The starting design was an 85-residue helical minibinder set against tetratricopeptide repeat protein 26.

Target sequence: MNRKARLAWELYLKMETSDESFSLLQLIANDCYKMGQFYYAAKAFDVLERLDPNPEYWEGKRGACVGVFQQIIAGHEPRETLRDILQILRNTGNPQVEYIIRVMKKWAKDNRVPVS

Starting binder sequence: SPFVIDRRLYDDDEVEDILNFLDELSAGGLEEDAERIAEALNQGDVDRAALIAFEAKARHPGNSVLGPGIDQLIVLSLVKKDAAR

In silico complex, binder last:
């Protein structure tokens, strides 16, 4: 499953922006989220939000980033990934994200996980 | 803020962020839900606070504060549980 998520993402990166690439991005976001592939779901929702600032994409991105954080704490995702999801969260124009970022950064500090 | 959060259970930054969330809920007409969330937090039950917020979102799907607030409480719960280990 993780290999298929990575390959779909790599295909997206090679495509020119179009209705087809947007549809692939929606497929990546939603299917990865359902399968628990939260890193690729977060990346896909991040691009979707930038292309179309729909509240649904912000909601999906935020949920996926929280999912990655849970996997990091559980030891199922490398701690180094935290830097990536913090950047993804910062890409939003929604100021409410700061509460979530602050909690994640405090955890990183307390656990000596570099995030800058 | 009319809400009181037990500073023995949460540090200064956590209290500030919780109070901002509760104040925004109250300003949006959800004061009763905010009071129930505060009560759960003062019992140290962050998961119950998140559940209350989740149920409120089902009743108020147009509220833009609840979604981020739920995720704030979820990450807070994850951090608190990890620290207890």
């Amino acid at each position: 499953m993780n290999r298929k998520a990575r390959l779909a993402w790599e295909l997206y990166l090679k495509m020119e922006t179009s209705d087809e690439s947007f549809s692939l991005l929606q497929l990546i976001a939603n299917d990865c989220y359902k399968m628990g592939q939260f890193y690729y779901a977060a990346k896909a929702f991040d691009v979707l939000e930038r292309l179309d600032p729909n509240p649904e994409y912000w909601e999906g991105k935020r949920g996926a980033c929280v999912g990655v954080f849970q996997q990091i704490i559980a030891g199922h995702e490398p701690r180094e990934t935290l830097r990536d999801i913090l950047q993804i969260l910062r890409n939003t124009g929604n100021p409410q994200v700061e509460y979530i970022i602050r909690v994640m950064k405090k955890w990183a500090k307390d656990n000596r996980v570099p995030v800058s | 803020s009319p809400f009181v959060i037990d500073r023995r259970l949460y540090d200064d930054d956590e209290v500030e962020d919780i109070l901002n969330f509760l104040d925004e809920l109250s300003a949006g007409g959800l004061e009763e839900d905010a009071e129930r969330i505060a009560e759960a937090l003062n019992q140290g039950d962050v998961d119950r606070a998140a559940l209350i917020a989740f149920e409120a979102k089902a009743r108020h799907p147009g509220n833009s504060v609840l979604g981020p607030g739920i995720d704030q409480l979820i990450v807070l719960s994850l951090v608190k549980k990890d620290a207890a280990r």

The structures and binding effects described here were computed, so they are plausible estimates and not measurements.

The binder's fourth helix lay across a helical face of the target. At its center, Val75 and Val79 covered a hydrophobic patch formed by the target's Val66, Phe69, Val103, Met104 and Trp107. Around this patch, the binder's Asp11, Asp17 and Asp71 formed salt bridges with the target's Lys106, Arg102 and Arg62, respectively. Each step mutated the current lead, meaning the best design up to that point.

## Step 1: E24G, D71I, V79R

In helix 1, the binder's Glu24 grazed the target's Gln96 and Tyr99. In helix 4, Asp71 paired with target Arg62 and lay against Val66, while Val79 rested on target Phe69, Val103 and Trp107.

Predicted affinity decreased sharply, and the starting design remained the current lead. The variant could not be placed reliably on the target. Putting a charge into the hydrophobic patch and removing a salt bridge could both have contributed.

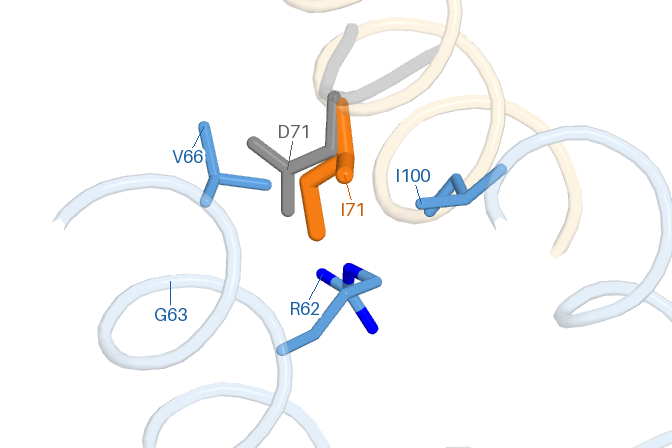
D71I overlaid on the earlier pose, with the old side chain gray, the new one orange, and target Arg62, Gly63, Val66 and Ile100 blue. Throughout, dashed lines are the polar contacts of just the one model drawn; a bond that most other predictions lack is treated as absent in the text.

## Step 2: N20D, S64E

Both binder positions were peripheral: Asn20 in helix 1 brushed target Tyr99, and Ser64, in a loop, brushed target Gln96.

The pair was computed to be favorable, and the variant became the current lead. Asp20 now settled against Tyr99, while Glu64 still only grazed Gln96. Extra negative charge may have suited a surface bearing arginine and lysine, although neither mutation was tested alone.

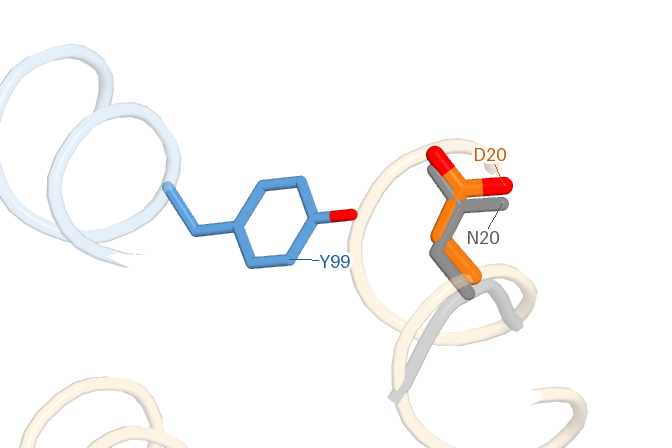
N20D beside target Tyr99.

## Step 3: E24F, E64D, G67N, D82L

The binder's Glu24, Glu64 and Gly67 made glancing contacts along the target's Gln96, Tyr99 and Arg62. Asp82, late in helix 4, leaned on target Ile73 and hydrogen-bonded to Trp107.

The result was a large predicted loss, and the mutations were dropped. No dependable bound structure emerged. Leucine cannot accept a hydrogen bond from the tryptophan ring's NH, which offered one possible explanation among these changes.

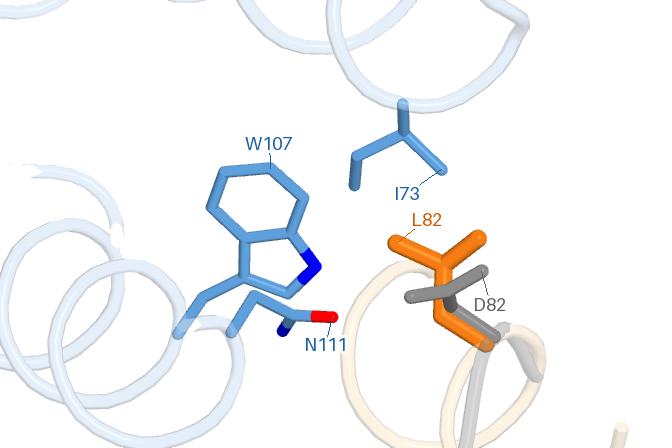
D82L superimposed on the earlier pose, near target Ile73, Trp107 and Asn111.

## Step 4: V65S, D82Y

These mutations sat at opposite ends of helix 4. The backbone of Val65 hydrogen-bonded to target Gln96, and Asp82 engaged target Ile73 and Trp107.

Predicted affinity was much lower, so the current lead stood. The variant's position on the target was uncertain. Tyrosine may have been too bulky to replace a short hydrogen-bond acceptor, or serine may have loosened the start of the helix.

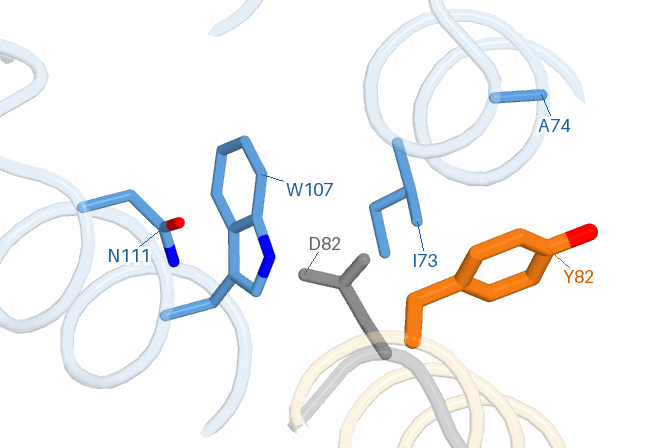
D82Y with target Ile73, Ala74, Trp107 and Asn111.

## Step 5: D17I, N63S, Q72Y, V79S

Asp17 in helix 1 touched target Tyr99 and paired with Arg102, while the binder's loop residue Asn63 had no consistent partner. In helix 4, Gln72 also met Tyr99, and Val79 covered target Phe69, Val103 and Trp107.

This combination was expected to hurt considerably and was discarded. Ile17 lay against Tyr99 and Arg102 without a salt bridge, Ser63 stayed out of contact, and Tyr72 reached both Tyr99 and Val103. Ser79 only skimmed the hydrophobic patch. The weaker packing there and the missing charge pair were the likeliest costs.

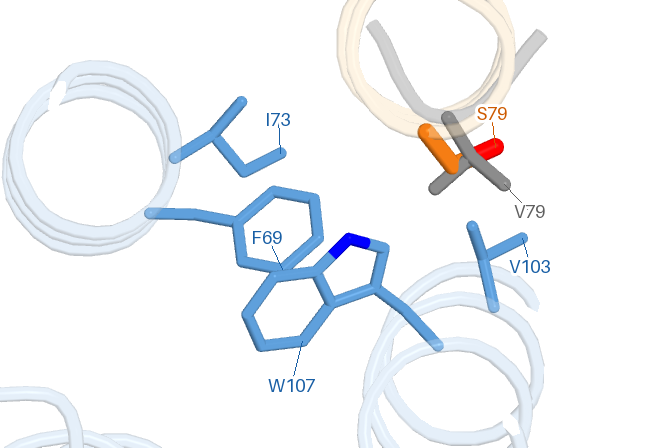
V79S facing target Phe69, Ile73, Val103 and Trp107.

## Step 6: H60N, E64S, G69L, L78P

The binder's His60, in a loop, and Gly69, in helix 4, had no lasting target contacts. Glu64 grazed target Gln96, and Leu78 rested against target Gln70.

Predicted affinity decreased steeply, and nothing was kept. No bound arrangement could be trusted. Proline was the main suspect, since it lacks the backbone NH that a helix uses for hydrogen bonding and could have distorted helix 4 next to Val79.

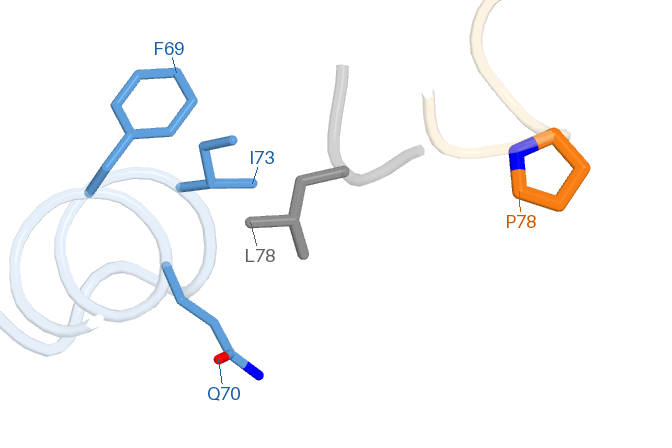
L78P overlaid on the earlier pose, with target Phe69, Gln70 and Ile73.

## Step 7: E64S, V75L

The binder's Glu64 lay at the rim, just reaching target Gln96. Val75 was central, nestled among the target's Val66, Phe69, Ile100 and Val103.

The pair was computed to be strongly unfavorable and was rejected. The binder had no well-defined placement. Leucine is longer than valine and branches farther from the backbone, so it may have fitted this snug site poorly. Losing the charge at position 64 could also have mattered.

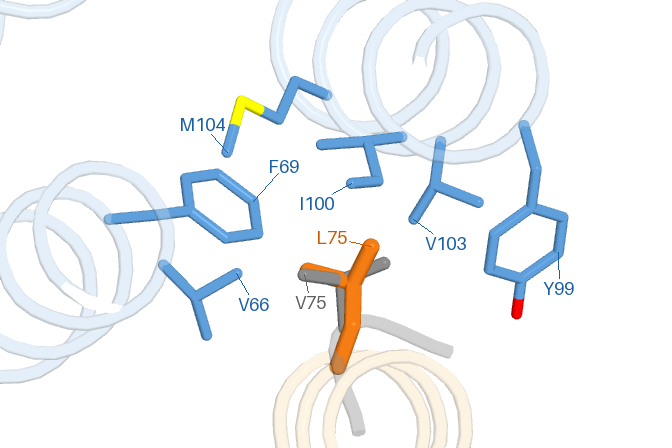
V75L among target Val66, Phe69, Ile100, Val103 and Met104.

## Step 8: D17S, D20L, P68V, V75I

The binder's Asp17 and Asp20 both touched target Tyr99, with Asp17 also bridging to Arg102. In helix 4, Pro68 lay against target Arg62 and Gln96, and Val75 filled the central site.

Predicted affinity was essentially unchanged, and the current lead was retained. Ile75 kept valine's partners and added Tyr99, Val68 kept proline's, Leu20 met target Pro95, and Ser17 made only light contact. The binder's Asp13 and Lys57 gained salt bridges to target Arg102 and Glu59, and its Glu14 reached Tyr99. However, Asp11 lost target Lys106, and Val79 lost target Phe69 and Trp107.

These shifts may have cancelled out. Isoleucine branches at the beta carbon as valine does, which perhaps made it a better fit than leucine.

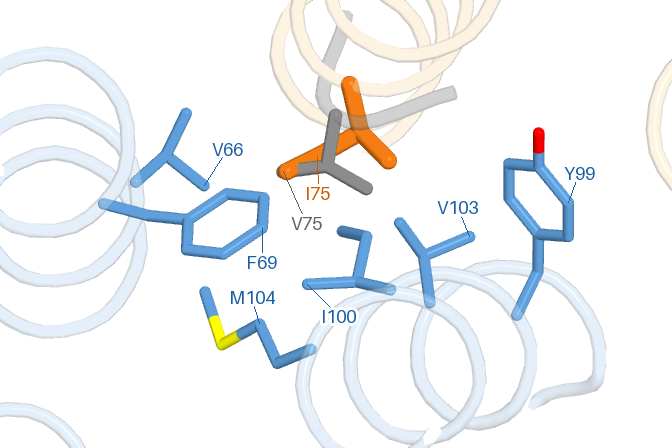
V75I among target Val66, Phe69, Tyr99, Ile100 and Val103.

## Step 9: P68W, Q72M, L78I

Along helix 4, Pro68 contacted target Arg62 and Gln96, Gln72 contacted target Tyr99, and Leu78 contacted target Gln70.

A large predicted loss followed, and the variant was set aside. Each replacement kept the old partners, with Trp68 adding target Tyr99 and Ile78 adding target Phe69 and Ile73. New hydrogen bonds appeared elsewhere, and the binder's Val75 traded target Ile100 for Met104. The contacts did not explain the loss, a reminder that touching more of the target need not help.

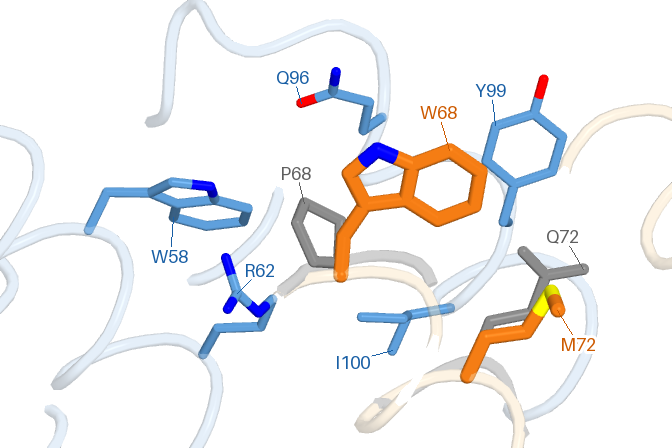
P68W and Q72M with target Trp58, Arg62, Gln96, Tyr99 and Ile100.

## Step 10: E14D, Q72I, V79R, D82R

Glu14 in helix 1 brushed target Lys106. In helix 4, Gln72 met target Tyr99, Val79 sat on the hydrophobic patch, and Asp82 engaged target Ile73 and Trp107.

Predicted affinity was far lower, leaving the current lead in place. As with V79R in step 1, no convincing complex was obtained. Long, positive arginines probably suited neither the nonpolar patch nor its basic surroundings.

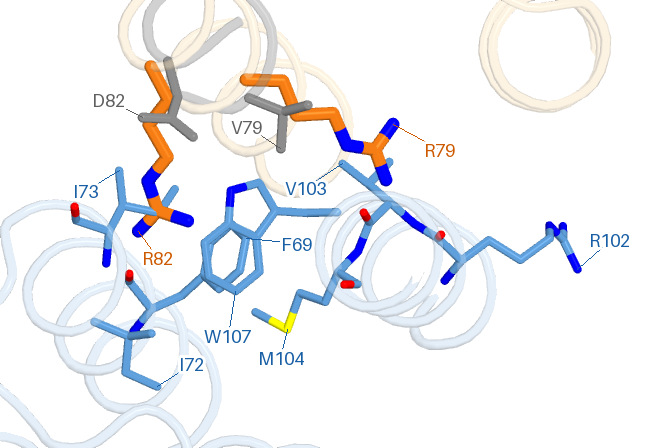
D82R and V79R superimposed on the earlier pose, near target Phe69, Ile73, Val103 and Trp107.

## Step 11: D17Y, L76D

The binder's Asp17 lay against target Tyr99 and paired with Arg102. Leu76, in helix 4, only just reached target Val103.

These mutations were expected to hurt badly and were not kept. The bound geometry was unresolved. Aspartate at position 76 may have disturbed the binder's own packing or brought charge too near the hydrophobic patch, though this step could not separate that from the removal of Asp17.

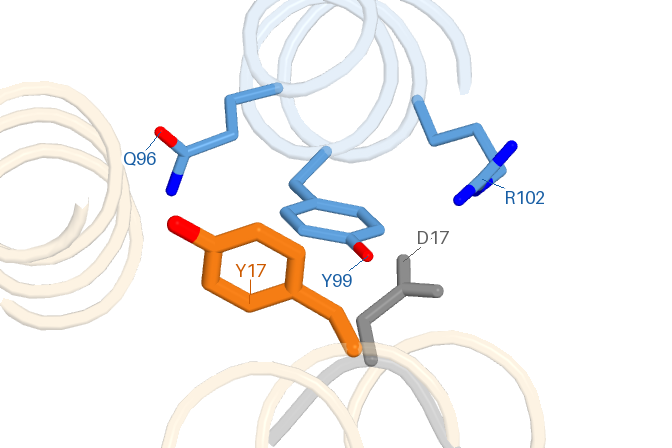
D17Y overlaid on the earlier pose, with target Gln96, Tyr99 and Arg102.

## Step 12: A27E, A38L, Q72Y

Ala27 in helix 1 and Ala38 in helix 2 had no regular contact with the target. The binder's Gln72 rested on target Tyr99.

Predicted affinity increased, and all three mutations entered the current lead. Tyr72 spanned target Tyr99 and Val103, and the binder's Glu24 gained a hydrogen bond to Tyr99. Glu27 and Leu38 stayed off the interface. The aromatic ring plausibly extended the hydrophobic contact, although indirect help from the other mutations remained possible. This suggested that the loss in step 5 had come from the mutations accompanying Q72Y.

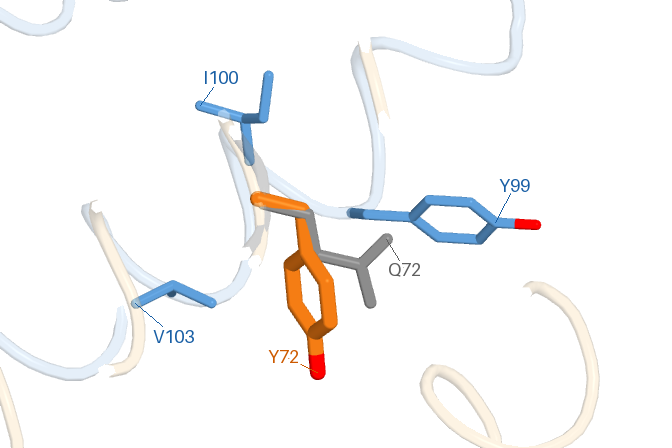
Q72Y beside target Tyr99, Ile100 and Val103.

## Step 13: E24D, K57R, Y72F, L78V

The binder's Glu24 hydrogen-bonded to target Tyr99, and Lys57 in helix 3 grazed target Glu59. Tyr72 covered target Tyr99 and Val103, while Leu78 met target Gln70.

The set was computed to be roughly neutral and was not adopted. Phe72 kept the same partners, suggesting that the ring mattered more than its hydroxyl. Asp24 preserved the hydrogen bond, Val78 added target Ile73, and other helix 1 contacts shifted. Arg57 formed a salt bridge with Glu59 but also approached the target's positive Arg62, perhaps offsetting the benefit.

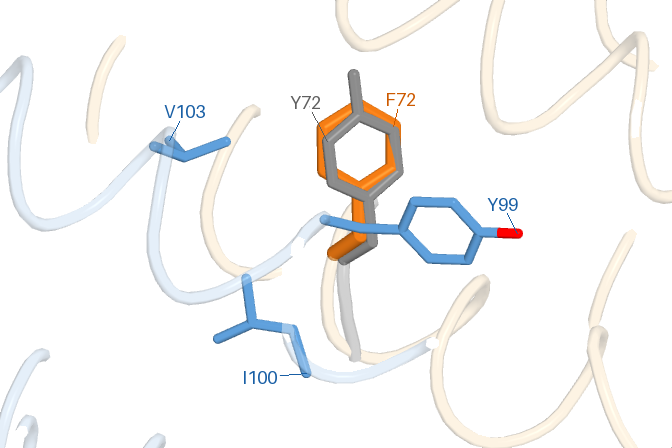
Y72F beside target Tyr99, Ile100 and Val103.

## Step 14: L76I, L78V

In helix 4, Leu76 lightly touched target Val103, and Leu78 lay against target Gln70.

Predicted affinity was lower, so both leucines stayed. Ile76 pressed more closely on Val103 and Val78 added target Ile73, but the binder's Val79 lost Val103. The salt bridge from Asp11 and the hydrogen bond from Glu24 also disappeared. Beta-branched residues favor helices less than leucine does, and adding two may have shifted how helix 4 sat.

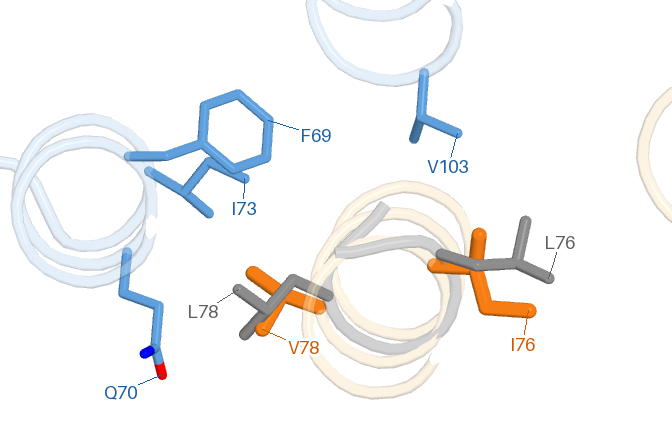
L78V and L76I with target Phe69, Gln70, Ile73 and Val103.

## Step 15: D20N, F21Q, Q43E, G69L

In helix 1, Asp20 rested on target Tyr99 and Phe21 grazed it. Gln43 in helix 2 and Gly69 in helix 4 had no persistent target partners.

The outcome was a predicted gain, making this variant the current lead. Asn20 and Gln21 both lay against Tyr99, and the binder's Tyr72 now reached target Ile100. Glu43 and Leu69 remained out of contact, though replacing a flexible glycine may have steadied helix 4. No single mutation could be credited, but the return to Asn20 suggested that a charge there was dispensable.

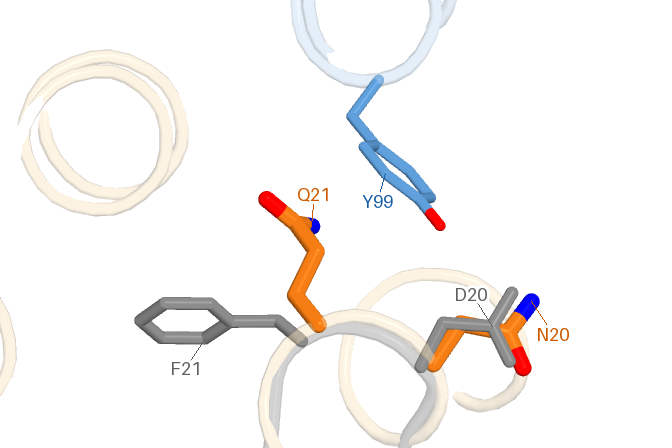
D20N and F21Q next to target Tyr99.

## Step 16: D17Y, E64I

The binder's Asp17 still touched target Tyr99 and paired with Arg102, and its Glu64 still brushed target Gln96.

Predicted affinity stayed about level, and the current lead was kept. Tyr17 contacted Tyr99 but made no salt bridge, and Ile64 had no stable partner. The binder's Glu14 paired with target Lys106 and its Glu16 hydrogen-bonded to Tyr99, while Asn20 and Gln21 left Tyr99 and Pro68 left Gln96. Helix 1 seemed able to compensate, which pointed to L76D as the likelier cause of the loss in step 11.

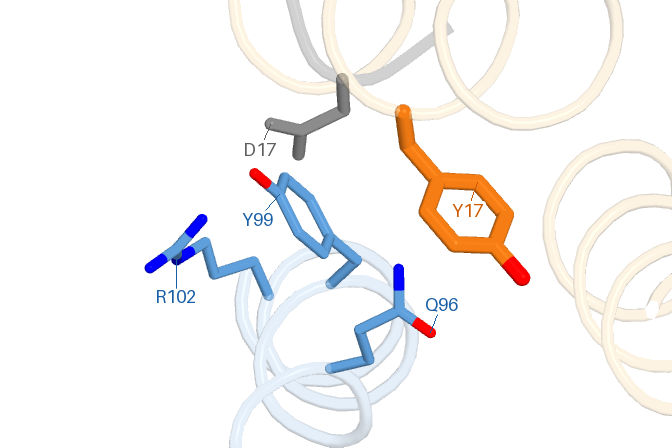
D17Y with target Gln96, Tyr99 and Arg102.

## The resulting design

The best design came from step 15, and its predicted affinity was much higher than that of the start. It carried F21Q, A27E, A38L, Q43E, S64E, G69L and Q72Y, with position 20 back at asparagine. Its interface was modelled with confidence and included a salt bridge from the binder's Lys57 to target Glu59.

Final binder sequence: SPFVIDRRLYDDDEVEDILNQLDELSEGGLEEDAERILEALNEGDVDRAALIAFEAKARHPGNEVLGPLIDYLIVLSLVKKDAAR

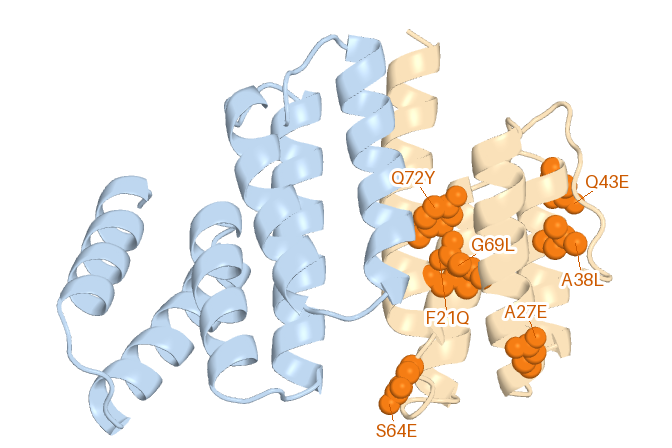
The whole final complex, with the target pale blue, the binder pale orange, and side chains that differ from the start as orange spheres.

The predictions favored an intact helix 4 that set compact hydrophobic side chains at binder positions 75 and 79 against the target's Val66, Phe69, Val103, Met104 and Trp107. Valine served at both, and isoleucine appeared tolerable at 75. They also favored an aromatic ring at binder position 72, over target Tyr99, Ile100 and Val103. On either side, the best designs kept Asp71 for target Arg62 and Asp82 for target Trp107, along with leucines at 76 and 78. The rim was more adaptable, with various acidic and polar binder residues able to meet target Tyr99, Arg102 and Lys106.

Because mutations always came in groups, the warnings are inferences. The predictions disfavored designs with arginine or serine at binder position 79, leucine at 75, aspartate at 76, proline at 78, extra beta-branching at both 76 and 78, or a bulky replacement for Asp82.